Client: An aspartate on a loop lies among the residues that make up the binding site on my target, a DUF2442 domain-containing protein from Hyphomicrobiales. What does a minibinder need at that surface?

The target: MGSMLNKVVQIAAVGHYCIAVRFQDGASGLHDCSSLLREEGPMAIPFRDPEFFAKVRLENGAPTWPNGYDMCPDWLRMEMEAVGELSGPLAAE

The starting design: SRSEREELARRARWLKDRMSPEQRAEVLRRWEAYLAEYPAEGADFVSVLVDELGPGDPELERARAIVEASPRDPAAFRRAFAIIREYLARHPR

Consultant: That aspartate is the target's D70. The site also takes in the nearby helix bearing D74, W75 and M78, and the N-terminal loop around M4. Every structure here, and every verdict on binding, comes from computation rather than measurement.

Client: What does W14S/Y34F do to the starting design?

Consultant: It is predicted to be strongly deleterious. The binder's W14, in helix 1, lies against target residues A62 and D70 through P73 and hydrogen-bonds to D70, while Y34, in helix 2, rests on the target's M4. The variant cannot be placed reliably on the target. Losing the large indole ring is a plausible cause, but the pairing leaves that open.

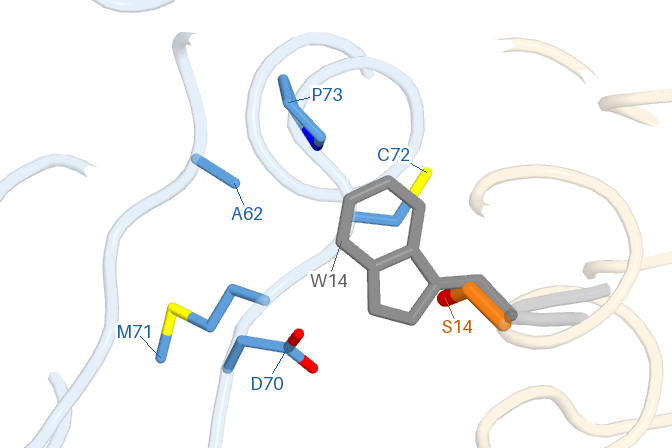
W14S laid onto the earlier design's pose near target A62 and D70 through P73, with the old side chain gray, the new one orange and target residues blue. Here and below, any dashes link polar atoms that lie close in one sampled model; the description keeps to bonds found in a majority of the models.

Client: And V27M/D44E?

Consultant: Predicted binding is improved, so this becomes the current lead. In helix 2, valine reaches only the target's M78, whereas the longer, flexible methionine also meets D74 and W75. Binder position 44, in helix 3, makes no lasting contact with either side chain. Fuller packing at 27 may explain the gain, though neither swap is isolated.

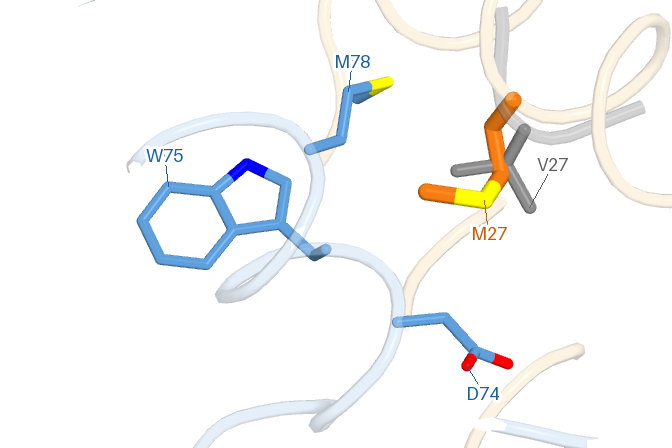
V27M beside the target's D74, W75 and M78.

Client: How does W14I fare on that lead?

Consultant: It is expected to be a far weaker binder. Tryptophan here hydrogen-bonds to the target's D70 and nestles against M71, C72 and W75; with isoleucine, no trustworthy bound arrangement emerges. Being hydrophobic is apparently not enough.

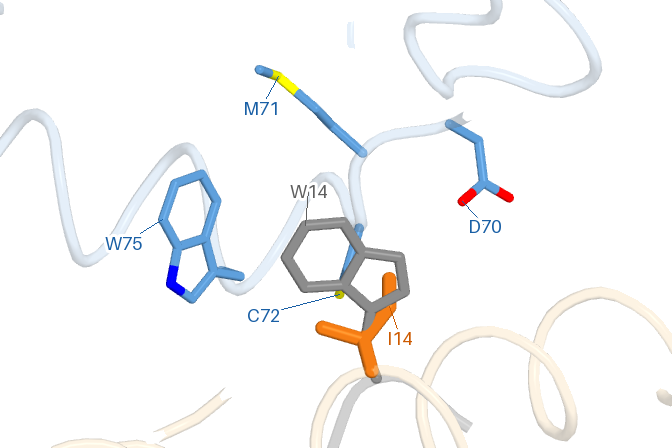
W14I laid onto the earlier design's pose, with target D70, M71, C72 and W75.

Client: What about L35V, in helix 2?

Consultant: That swap is predicted to be beneficial and is carried forward. Leucine has no steady contact in the current lead, and valine only grazes the target's M4. The binder also loses W31's packing against target D74 and Y34's hydrogen bond to the M4 backbone, so the contacts don't explain the gain.

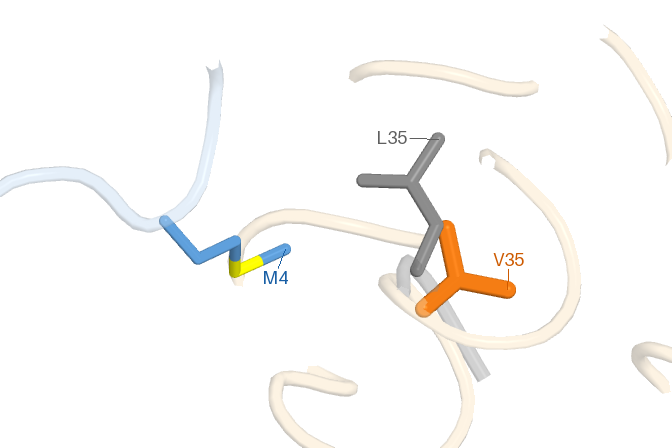
L35V near the target's M4.

Client: What happens with R11H, in helix 1?

Consultant: Predicted binding is sharply reduced. Arginine forms a salt bridge with the target's D74, hydrogen-bonds to the N6 backbone and leans on L5. Histidine still hydrogen-bonds to D74 but loses those other links, probably because it is shorter and mostly uncharged.

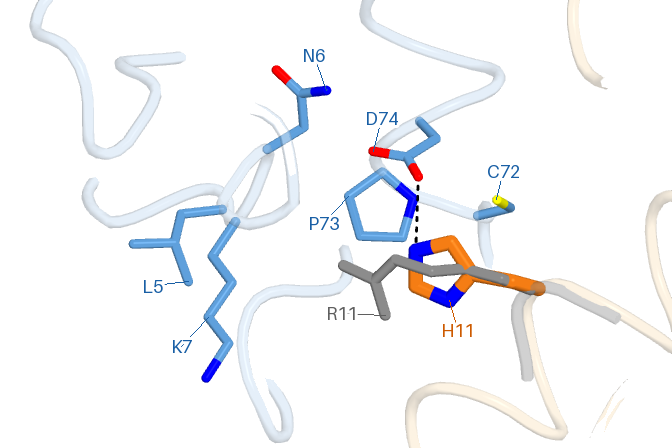
R11H among target residues L5, N6, C72 and D74.

Client: And W14M?

Consultant: This is predicted to be highly deleterious, and the modelled complex is too uncertain to interpret. Methionine offers neither a flat ring for the target's M71, C72 and W75 nor a hydrogen-bond donor for D70. Serine and isoleucine also lack that ring, which suggests the indole itself matters.

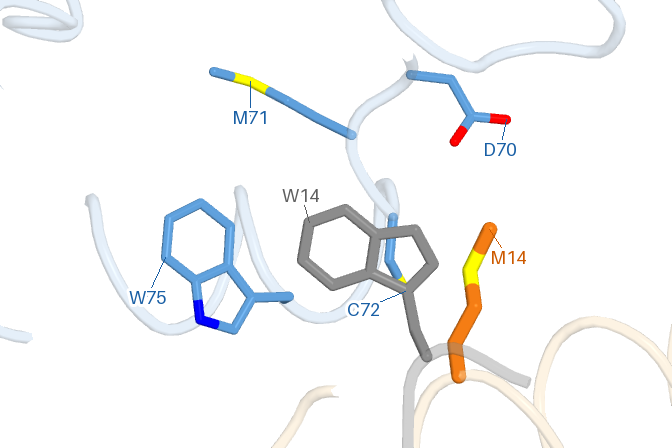
W14M with the target's D70, M71, C72 and W75.

Client: How about A33E/Y34A, both in helix 2?

Consultant: The variant is expected to be a stronger binder and becomes the current lead. Position 33 has no stable target contact before or after. Alanine at 34 keeps tyrosine's contact with the target's M4 but gives up L5, while the binder's W14 regains target A62 and P73. A smaller side chain may let the binder settle differently, but neither swap can be credited alone.

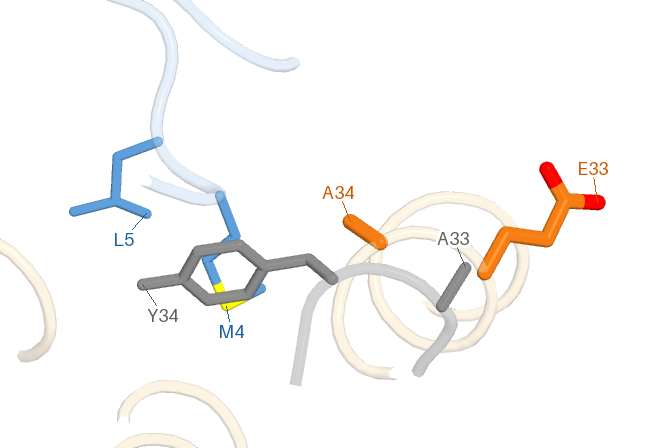
A33E/Y34A, with target M4 and L5 drawn.

Client: What does W31L/Y38S do?

Consultant: Predicted binding is greatly reduced. W31, in the binder's helix 2, touches the target's M4 and hydrogen-bonds to D74; leucine retains only M4. Y38, in the following loop, covers target G2, S3 and M4, whereas serine just brushes M1. Both aromatic rings plausibly help hold the target's N-terminal loop, though their shares are unresolved.

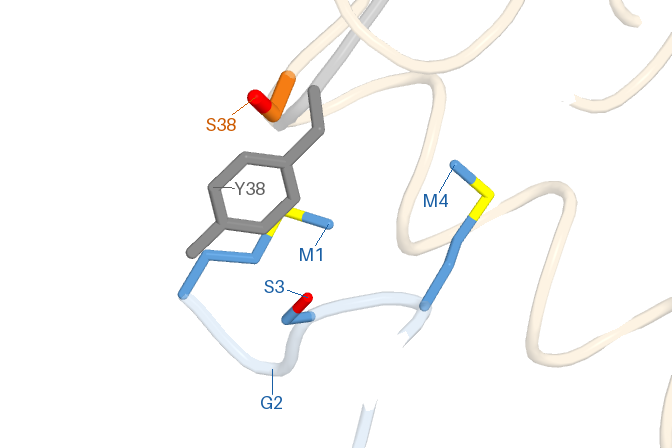
Y38S beside target residues M1 through M4.

Client: And M27Y/E41W?

Consultant: A much weaker binder is expected. Tyrosine at 27 gains the target's M4 and a hydrogen bond to D74 but leaves W75, and the binder's W31 loses its own bond to D74. In helix 3, E41 hydrogen-bonds to target S3 and the M4 backbone, while tryptophan merely rests on L5. Either bulky replacement could be responsible.

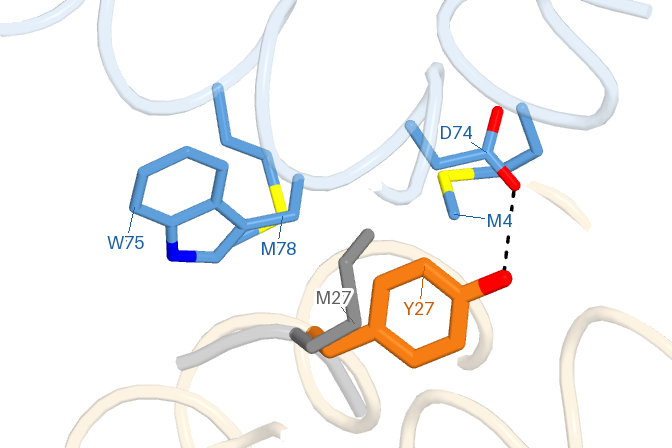
M27Y with the target's M4, D74, W75 and M78.

Client: Where does M27V/Y38N come out?

Consultant: The pair is predicted to be strongly deleterious. Valine gives up the target's D74 and W75, keeping M78, and asparagine gives up G2 and S3, keeping M4. The binder's W31 also loses its M4 contact and its bond to D74. Thinner packing in both regions is a likely reason.

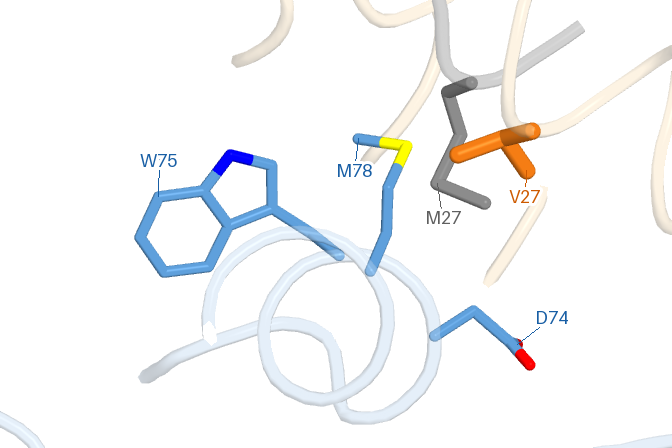
M27V next to target D74, W75 and M78.

Client: What about R11L?

Consultant: Predicted binding is reduced by a wide margin. Leucine touches the target's D74 but cannot pair with its charge or donate a hydrogen bond to the N6 backbone. Arginine's contacts with target L5 and P73 go too. As with histidine, reach and charge seem to be missing.

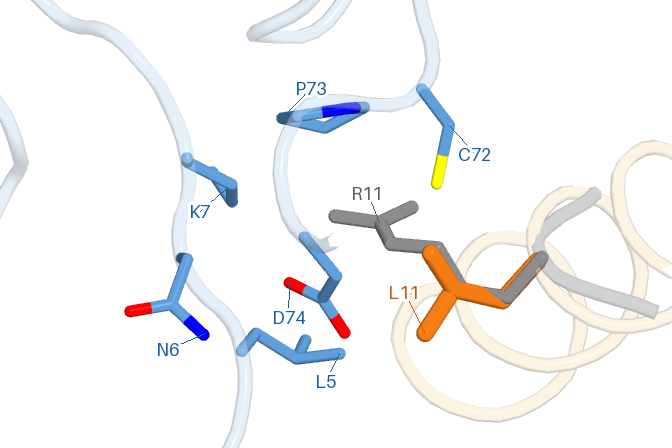
R11L among the target's L5, N6, P73 and D74.

Client: And R11I/R30L?

Consultant: That variant is expected to bind far more weakly. Isoleucine at 11 keeps only the target's L5. Leucine at 30, in helix 2, stays on target M78 but drops the salt bridge to E81. The single swaps at 11 make that position the likelier cause.

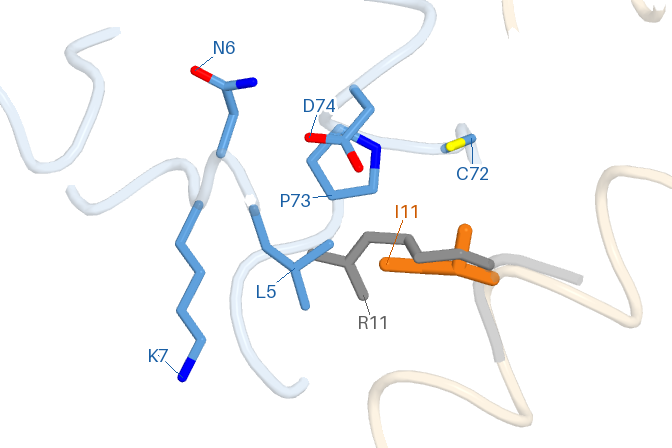
R11I with target L5, N6, P73 and D74.

Client: How does M27I compare?

Consultant: It is predicted to be neutral, and the current lead keeps methionine. Isoleucine reaches the same target residues, D74, W75 and M78. Covering that patch with an aliphatic side chain may matter more than its exact shape.

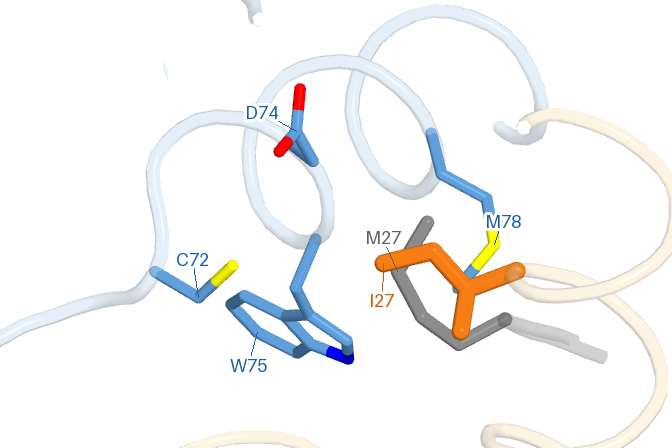
M27I beside the target's C72, D74, W75 and M78.

Client: What of E7Q, in helix 1?

Consultant: Predicted binding is essentially unchanged, so E7 stays. Glutamate only skims the target's L5, K7 and N60, and glutamine settles against N60. The starting design's salt bridge to K7 is already absent, which may be why removing the charge matters little.

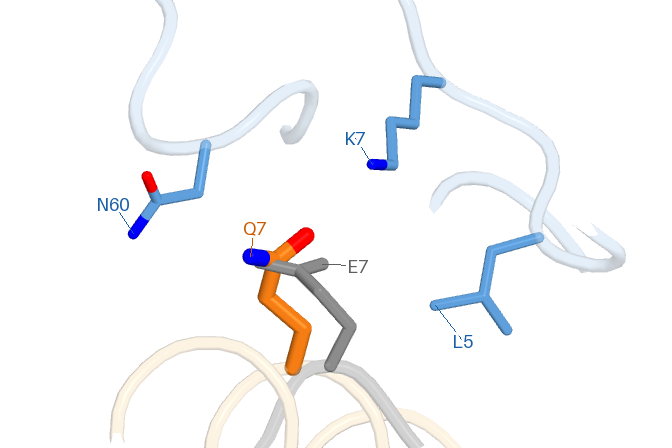
E7Q near target L5, K7 and N60.

Client: And R30I?

Consultant: The swap is predicted to be neutral and is not adopted. Isoleucine keeps contact with the target's M78. It loses the salt bridge to E81, but also removes a positive charge close to the target's R77, and those effects may cancel. This further suggests that position 11 accounts for the R11I/R30L result.

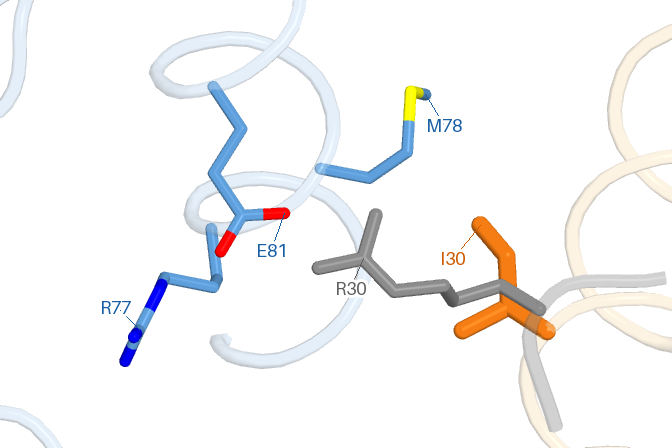
R30I with the target's R77, M78 and E81.

Client: What does R18L do, in the loop after helix 1?

Consultant: It is expected to give a much weaker binder. Arginine lies against the target's Y69, hydrogen-bonds to it and to the D70 backbone, and forms a salt bridge with D70. Leucine holds no lasting contact, presumably being too short and nonpolar for that spot.

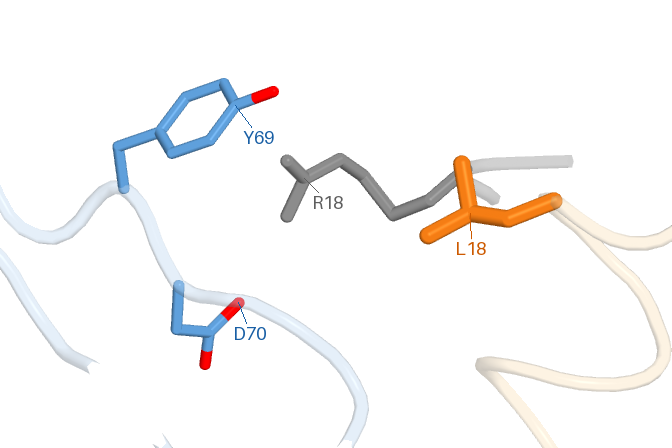
R18L beside target Y69 and D70.

Client: Which design is best overall?

Consultant: The one carrying V27M/A33E/Y34A/L35V/D44E. Its predicted binding is greatly improved over the start, and its interface is modelled with confidence.

Its sequence: SRSEREELARRARWLKDRMSPEQRAEMLRRWEEAVAEYPAEGAEFVSVLVDELGPGDPELERARAIVEASPRDPAAFRRAFAIIREYLARHPR

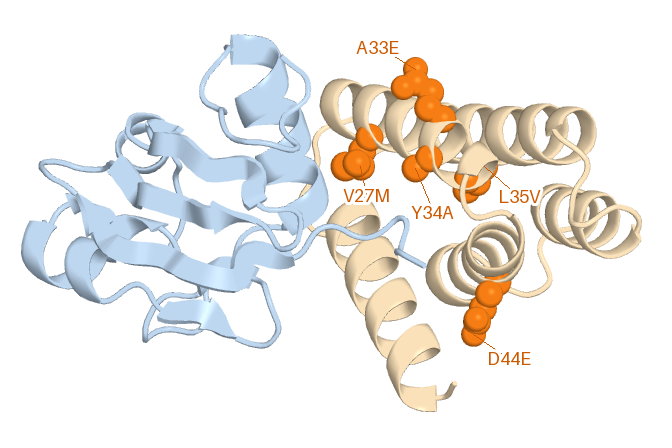
The whole final complex, with the target pale blue, the binder pale orange and the side chains that differ from the start as orange spheres.

Client: So what does this target want from a binder?

Consultant: The predictions favor tryptophan at binder position 14, against the target's D70 through P73, flanked by arginines at 11 and 18 that pair with target D74 and D70. At binder position 27 they favor methionine or isoleucine spanning the target's D74, W75 and M78. They also support keeping the binder's W31, Y38 and E41 around the target's N-terminal loop, although that evidence comes from paired swaps.

Binder positions 7 and 30 tolerate the uncharged replacements tried singly, and 34 and 35 accept smaller side chains. What to avoid, by these predictions, is trading the indole at 14 for a non-aromatic side chain, or the arginines at 11 and 18 for shorter, uncharged ones.